# Mutating a minibinder against a response regulator receiver domain

The target is a response regulator receiver domain protein from Nitrobacteraceae.

Target sequence: MTIDKPARTVFLVEDEAMIRMMVVDMLEELGFSVAAETGEINEAVKLAGTTDFDVAILDVNVNGKVISPVADVLKARNRPFIFATGYGTQGVPEDYRDRPALQKPFQIESLKQALDTTLRGTA

Starting binder: HRELRRLRAEVRRLAREVEALFDEKLEQYRDDPTVYRRLRSAQRQFEAFVAAEIRDLRRKIRMPERMKRALRAFPPQ

Predicted starting complex, target first:
Amino acid sequence: MTIDKPARTVFLVEDEAMIRMMVVDMLEELGFSVAAETGEINEAVKLAGTTDFDVAILDVNVNGKVISPVADVLKARNRPFIFATGYGTQGVPEDYRDRPALQKPFQIESLKQALDTTLRGTA
Amino acid sequence: HRELRRLRAEVRRLAREVEALFDEKLEQYRDDPTVYRRLRSAQRQFEAFVAAEIRDLRRKIRMPERMKRALRAFPPQ
Repeated sequence: MTIDKPARTVFLVEDEAMIRMMVVDMLEELGFSVAAETGEINEAVKLAGTTDFDVAILDVNVNGKVISPVADVLKARNRPFIFATGYGTQGVPEDYRDRPALQKPFQIESLKQALDTTLRGTA
Repeated sequence: HRELRRLRAEVRRLAREVEALFDEKLEQYRDDPTVYRRLRSAQRQFEAFVAAEIRDLRRKIRMPERMKRALRAFPPQ
């Protein structure tokens, strides 16, 4: 057990408040803290550039807008991220098709596995 | 434990109430495709969330029940 490692934090972008609420609950159950959450693309771009966090979860479609501007900022900051998508890889930006993706609706077990895989690559 | 079974039953009861509310909202917005799609997405996520919670509670109940049976049968025949 490594008690020196701080709790890992998540930046969450999801436009549907009811889904966002359930995802936050799952994240807290898994032992994560949510550093920031938003349902709006322009705010997400700003938060992506200014918020300190360990990993991001990005819905591929936020109020009908593609997530690319947010993903571009996170790549520039070398921050790991996972996509959440409703229809396979539809909406995943072309440059990021190699990133982990969660198929909506997802369960806490799938979320845990995606986060574990993503964060193992950053240790 | 009987308390875990009560909790599971309570989760199911509350989930039925939430589903009824989803059904009401889906009917209210059946002619607004954008809102309808958002409600259906939230409904599907809620169903997946609750299914996972109920499955976890079942696992927590199952092992103590298996242990009780194993101890009552000890030593095995």

Every structure here is modeled, so each effect on binding is a prediction, not a measurement.

## Trial 1

Q: Binder Glu47 (helix 2) and Glu65 (helix 3) make no steady target contact. Does mutating glutamate 47 to arginine and glutamate 65 to arginine loosen the predicted hold?

A: No, it becomes far firmer, and this is the new baseline. Neither arginine makes steady contact, but the pose shifts: the binder gives up contacts with target Gln107 and gains others with Asp25 and Glu29. Added positive charge may suit this acidic surface.

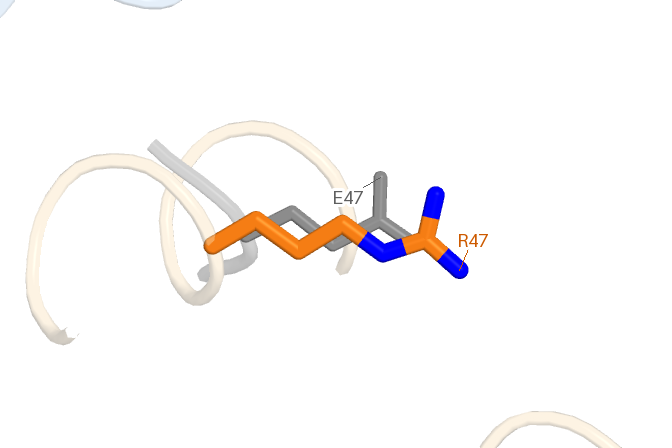
Glutamate 47 to arginine, with no target residue close enough to draw; close-ups show old side chains gray, new ones orange and target residues blue. Here and below, any dashes link polar atoms that lie close in one sampled model; the discussion ignores those that don't recur across predictions.

## Trial 2

Q: Binder Phe22 and Leu39 graze target Met18, while Arg44 rests on target Pro105. Good or bad for predicted binding: phenylalanine 22 to tyrosine, leucine 39 to phenylalanine and arginine 44 to methionine?

A: Very bad. No reliable pose emerges, so no contacts can explain the loss or single out a mutation.

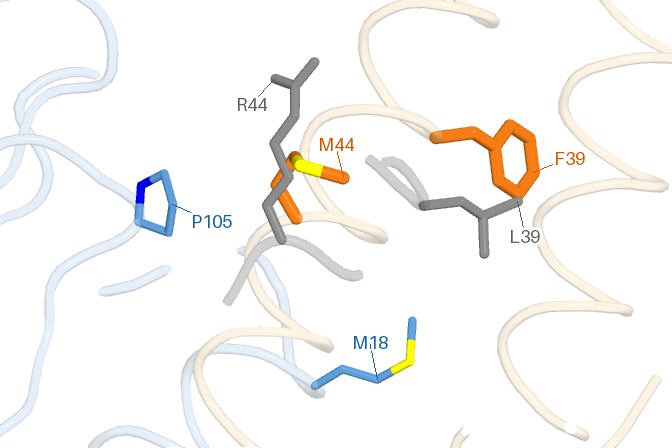
Arginine 44 to methionine and leucine 39 to phenylalanine, overlaid on the baseline pose with target Met18 and Pro105.

## Trial 3

Q: Binder Arg44 lies against target Pro105, and loop residue Asp56 brushes target Glu29. Do arginine 44 to valine and aspartate 56 to isoleucine make a weaker predicted binder?

A: Yes, much weaker. Both replacements keep those contacts, but binder Ile54, Arg55 and Arg59 lose interactions with target Glu29 and Asp25. The loop may be disturbed, though either mutation could be responsible.

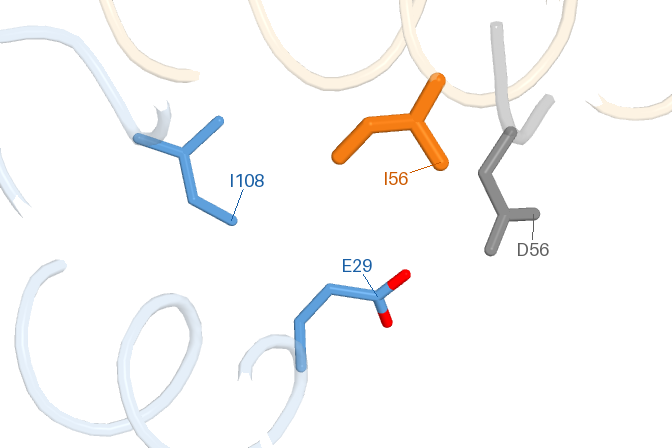
Aspartate 56 to isoleucine near target Glu29 and Ile108, with the old binder overlaid on the new pose.

## Trial 4

Q: In the binder's loop, Ile54 packs against target Glu29. Is isoleucine 54 to glycine a predicted upgrade over the baseline?

A: Yes, and it becomes the baseline. Gly54 hardly reaches Glu29, but its neighbors rearrange. Binder Arg55 meets target Ile108, Asp56 takes over the backbone hydrogen bond to Glu29, and Arg59 trades its Glu29 salt bridge for a hydrogen bond to the Asp25 backbone. Glycine's flexibility probably helps the loop settle.

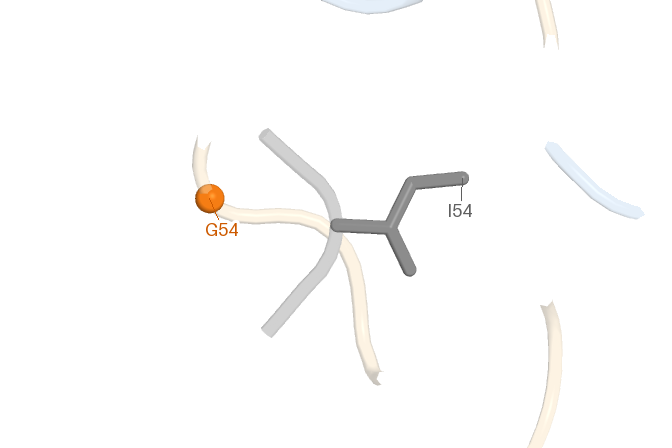
Isoleucine 54 to glycine, with the old binder overlaid on the new pose and no target residue close enough to draw.

## Trial 5

Q: Binder Arg38 forms a salt bridge with target Glu16, while Glu53 and Gly54 skim target Glu109 and Glu29, respectively. Do arginine 38 to asparagine, glutamate 53 to alanine and glycine 54 to glutamine reduce the predicted hold?

A: Yes, sharply, leaving no dependable pose. Losing the salt bridge and restricting the loop are both plausible causes.

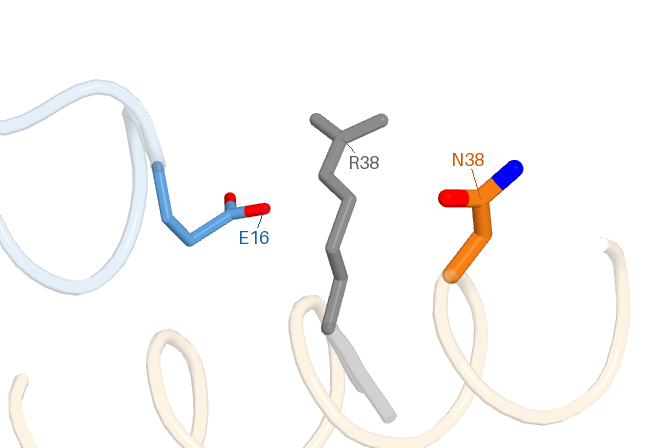
Arginine 38 to asparagine, overlaid on the baseline pose with target Glu16.

## Trial 6

Q: Binder Ala42 sits on target Met18. Binder Arg55 pairs with target Asp25 and Glu29 and lies against Met26 and Ile108. Good or bad for predicted binding: alanine 42 to isoleucine with arginine 55 to isoleucine?

A: Very bad, with no convincing placement of the binder. Isoleucine cannot form salt bridges and may fit the loop poorly, but this trial cannot separate the mutations.

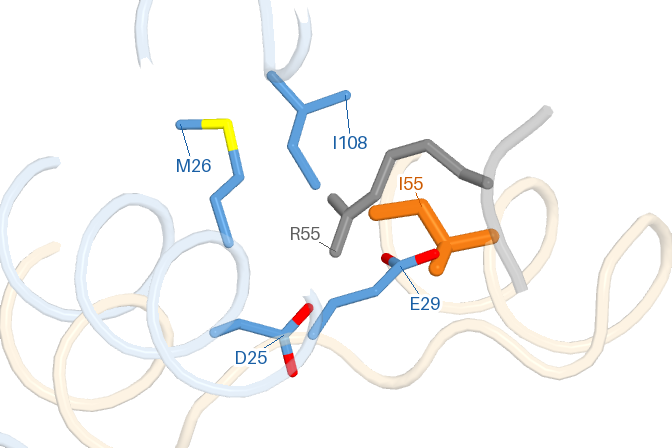
Arginine 55 to isoleucine, overlaid on the baseline pose with target Asp25, Met26, Glu29 and Ile108.

## Trial 7

Q: Met63, on binder helix 3, nestles against target Met21, Met22 and Asp25. Does methionine 63 to asparagine weaken predicted binding?

A: Yes, greatly. Asn63 hydrogen-bonds to Asp25 and binder Arg66 gains a salt bridge there, but the methionine packing disappears, as do bonds from binder Asp56 and Arg59. A short polar side chain seems a poor cover for this greasy patch.

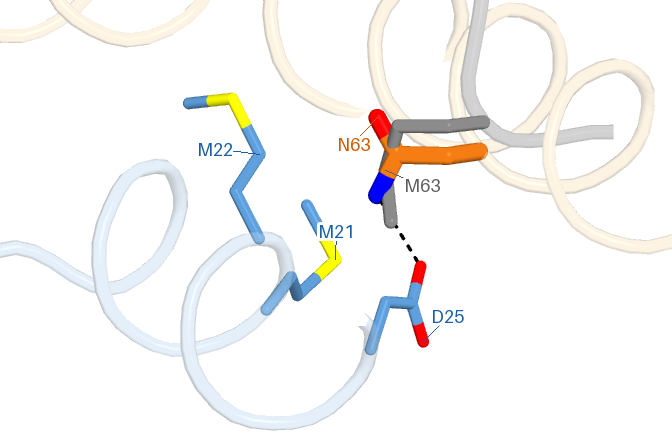
Methionine 63 to asparagine beside target Met21, Met22 and Asp25.

## Trial 8

Q: Thr34, on binder helix 2, has no lasting target contact. Is threonine 34 to alanine a predicted upgrade?

A: No, it's a sideways move, and the baseline stays. Ala34 makes no steady contact either, which probably explains the indifference.

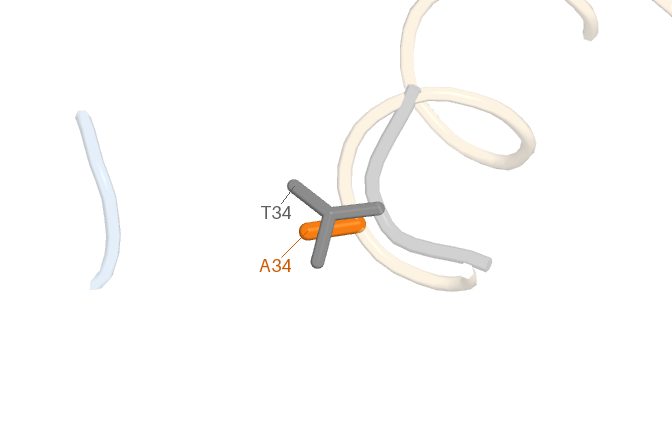
Threonine 34 to alanine, with no target residue close enough to draw.

## Trial 9

Q: Return to binder Ala42, resting on target Met18. Does alanine 42 to isoleucine alone reduce the predicted hold?

A: No, the hold is about the same, and the mutation is not kept. Ile42 also reaches target Glu16 and Ile19, so there is room for it, but more contact brings no clear gain. This points to Ile55, alone or in combination, as the trouble in trial 6.

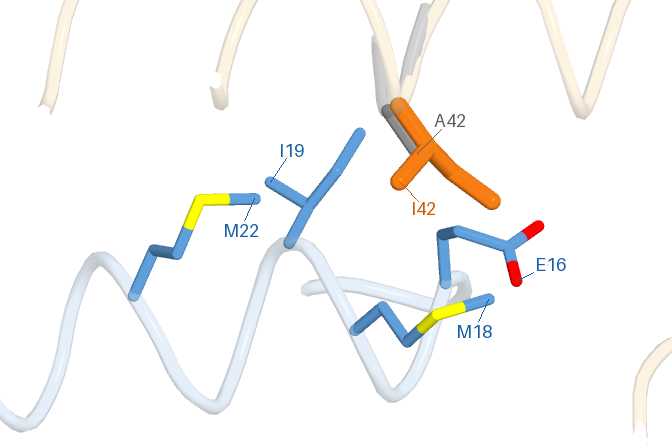
Alanine 42 to isoleucine among target Glu16, Met18, Ile19 and Met22.

## Trial 10

Q: Binder Phe46 touches target Met22, and binder Met67 touches Met18 and Met22. Good or bad for predicted binding: phenylalanine 46 to methionine with methionine 67 to isoleucine?

A: Neither, so the baseline stands. Both replacements keep their partners, while binder Arg59 switches a salt bridge from target Glu28 to Glu29. These sites appear to accept other hydrophobic shapes.

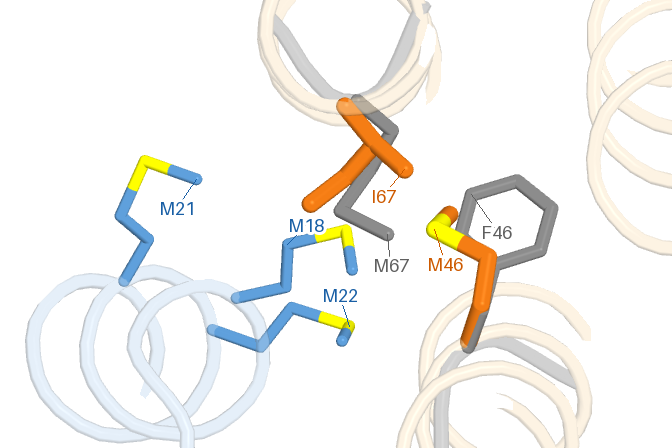
Methionine 67 to isoleucine and phenylalanine 46 to methionine near target Met18, Met21 and Met22.

## Trial 11

Q: Leu71, on binder helix 3, leans on target Met18. Does leucine 71 to lysine make a weaker predicted binder?

A: Yes, far weaker, with no trustworthy pose. Burying a charge against methionine is likely costly, and it may also unsettle the binder's own helix packing.

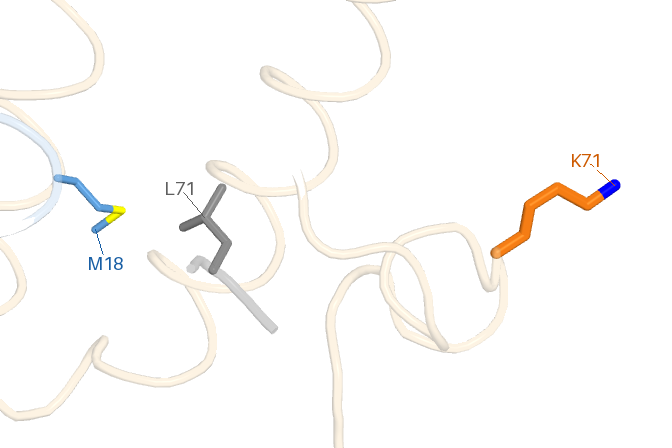
Leucine 71 to lysine, overlaid on the baseline pose with target Met18.

## Trial 12

Q: Binder Phe22 grazes target Met18, Phe46 contacts target Met22, and Ala48 skims the target's Pro105–Gln107 loop. Are phenylalanine 22 to methionine, phenylalanine 46 to histidine and alanine 48 to lysine a predicted upgrade?

A: No, a downgrade. Lys48 presses on that loop and His46 keeps its partner, but the binder's new Met22 makes no steady contact, and bonds to target Glu28 and Glu29 are lost. Polar histidine may suit the methionine patch poorly, though its effect is not isolated.

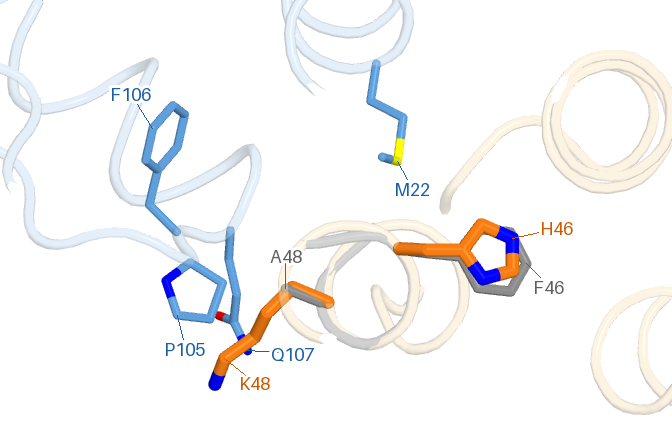
Alanine 48 to lysine and phenylalanine 46 to histidine near target Met22, Pro105, Phe106 and Gln107.

## Trial 13

Q: Binder Ala42 touches target Met18, Arg44 touches Pro105, and Arg55 spans Asp25, Met26, Glu29 and Ile108. Do alanine 42 to isoleucine, arginine 44 to alanine and arginine 55 to valine loosen the predicted hold?

A: No, it becomes firmer, and all three enter the baseline. Ile42 adds target Glu16 and Ile19, Ala44 keeps Pro105, and Val55 keeps only Ile108. Binder Arg59 and Arg66 gain salt bridges to Glu29 and Asp25, perhaps standing in for Arg55, and the Gly54 backbone hydrogen-bonds to target Glu109.

Arg55 is therefore replaceable. The contrast with trial 6 could reflect valine's smaller size, the accompanying Ala44, or both.

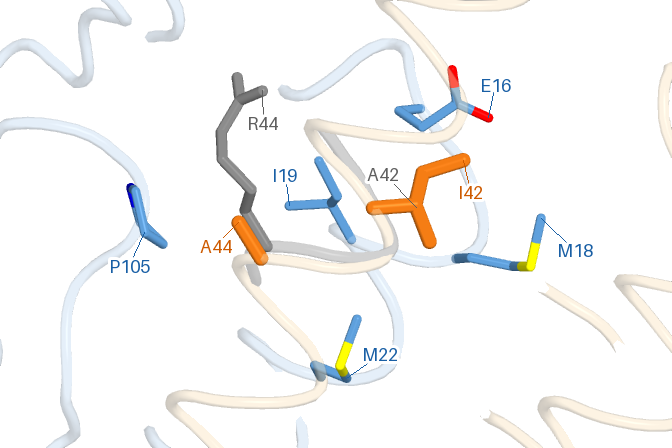
Alanine 42 to isoleucine and arginine 44 to alanine near target Glu16, Met18, Ile19, Met22 and Pro105.

## Trial 14

Q: Arg38, on binder helix 2, still pairs with target Glu16. Good or bad for predicted binding: arginine 38 to glutamate?

A: Very bad, and no credible pose remains. Attraction presumably becomes repulsion. Trial 5 also removed this positive charge, consistent with the salt bridge being an anchor.

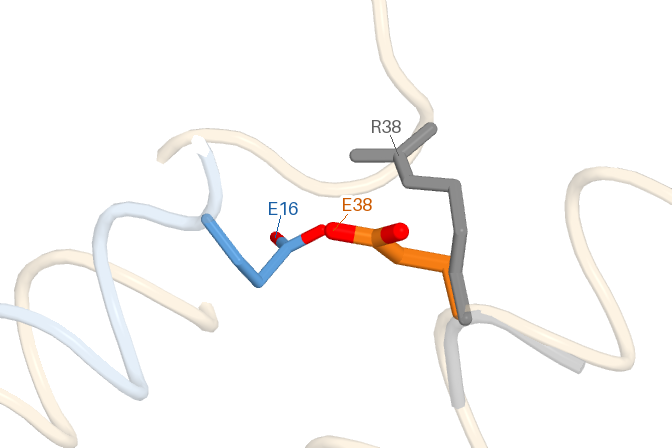
Arginine 38 to glutamate, overlaid on the baseline pose with target Glu16.

## Trial 15

Q: Binder Gln45 fits against target Ile19, Met22 and Pro105 and hydrogen-bonds to the Phe106 backbone. Binder Arg59 pairs with target Asp25, Glu28 and Glu29. Do glutamine 45 to tryptophan and arginine 59 to histidine weaken predicted binding?

A: Yes, plainly. Trp45 extends to target Val23 and Lys104 but lacks the backbone hydrogen bond, while His59 reaches only Glu29, without a salt bridge. Broader packing apparently cannot repay the lost polar interactions.

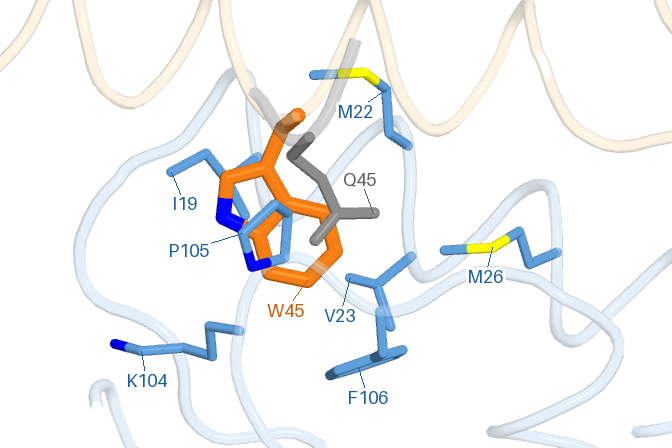
Glutamine 45 to tryptophan among target residues including Ile19, Met22, Val23, Pro105 and Phe106.

## Trial 16

Q: Binder Ser41 brushes target Ile19, Arg59 engages Asp25, Glu28 and Glu29, and Ala70 sits on Met18. Are serine 41 to methionine, arginine 59 to lysine and alanine 70 to tyrosine a predicted upgrade?

A: No, a sideways move that leaves the baseline in place. Met41 reaches target Lys104 and Pro105, Lys59 keeps the Glu29 salt bridge, and Tyr70 adds a hydrogen bond to Glu16. Binder Ile42, Ala52 and Gly54 lose contacts, so gains and losses may cancel.

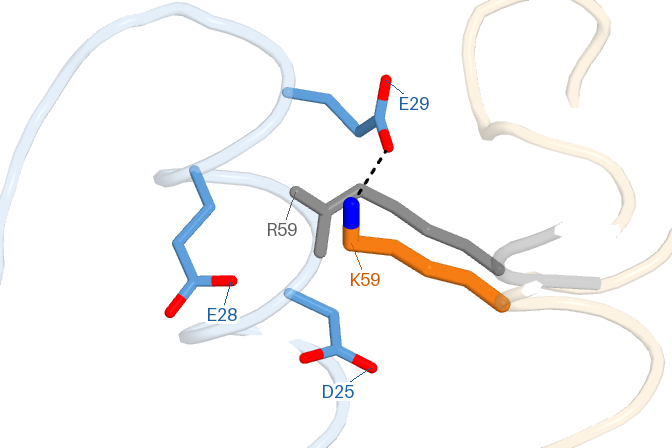
Arginine 59 to lysine beside target Asp25, Glu28 and Glu29.

## Trial 17

Q: Phe49, on binder helix 2, covers target Met22, Asp25 and Met26. Does phenylalanine 49 to isoleucine reduce the predicted hold?

A: Yes, it is reduced. Ile49 keeps the methionines but misses Asp25, and binder contacts with target Gln107, Glu109 and Glu28 disappear. The broad ring probably fills this site better and steadies the neighboring loop.

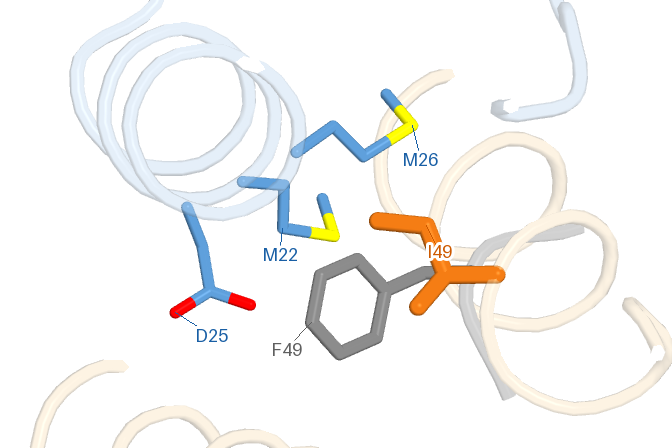
Phenylalanine 49 to isoleucine against target Met22, Asp25 and Met26.

## Trial 18

Q: Binder Gln45 packs between target Ile19, Met22 and Pro105 while bonding to the Phe106 backbone, and loop residue Ala52 touches target Gln107. Good or bad for predicted binding: glutamine 45 to histidine with alanine 52 to valine?

A: Bad. His45 adds target Lys104 and Val52 adds Glu109, but the Phe106 hydrogen bond goes, as do interactions from binder Gly54, Val55 and Arg59. Both Gln45 replacements lose that bond, suggesting it matters, although neither is tested alone.

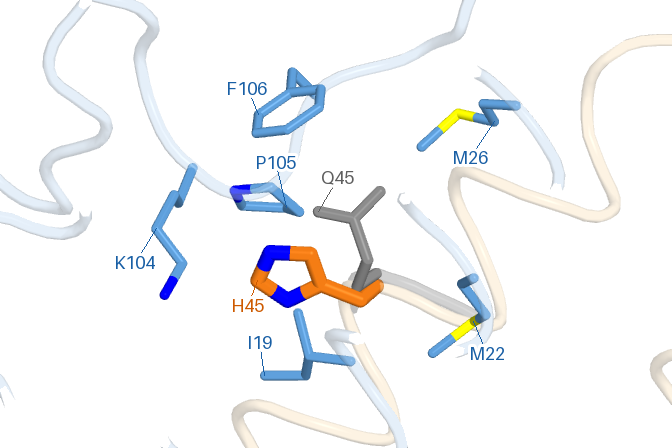
Glutamine 45 to histidine among target residues including Ile19, Met22, Lys104, Pro105 and Phe106.

## What the target wants

The best design comes from trial 13 and is predicted to bind far better than the start, with a confidently modeled interface. It carries Arg47 and Arg65 from trial 1, Gly54 from trial 4, and Ile42, Ala44 and Val55 from trial 13.

Final binder: HRELRRLRAEVRRLAREVEALFDEKLEQYRDDPTVYRRLRSIQAQFRAFVAAEGVDLRRKIRMPRRMKRALRAFPPQ

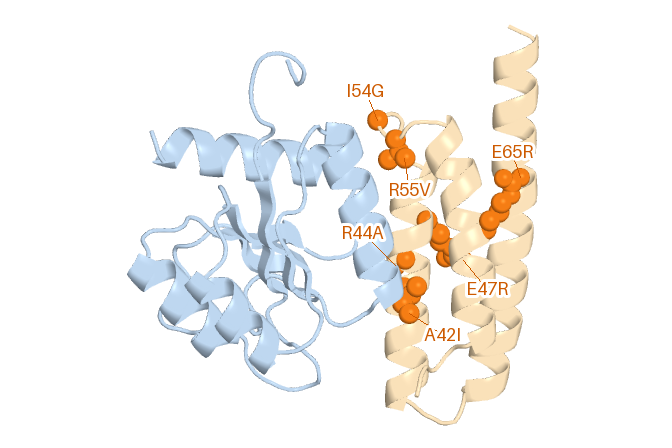
The final complex, with the target pale blue, the binder pale orange and side chains that differ from the start as orange spheres.

The predictions favor hydrophobic cover for target Met18, Met21, Met22 and Met26. Binder Phe49, Met63 and Leu71 each outperform the substitute tried, while positions 42, 46 and 67 tolerate other nonpolar side chains.

Around that patch, they favor positive charge: binder Arg38 facing target Glu16, and Arg59 and Arg66 along the acidic stretch of Asp25, Glu28 and Glu29. Near the target's Pro105–Glu109 segment, they favor binder Gln45 with its hydrogen bond to the Phe106 backbone, and a compact loop with Gly54 and Val55.

They argue against a negative charge at binder position 38, polar or charged side chains at 63 and 71, and replacing the ring at 49 with isoleucine. Added bulk that widens contact while displacing hydrogen bonds and salt bridges brings no predicted gain.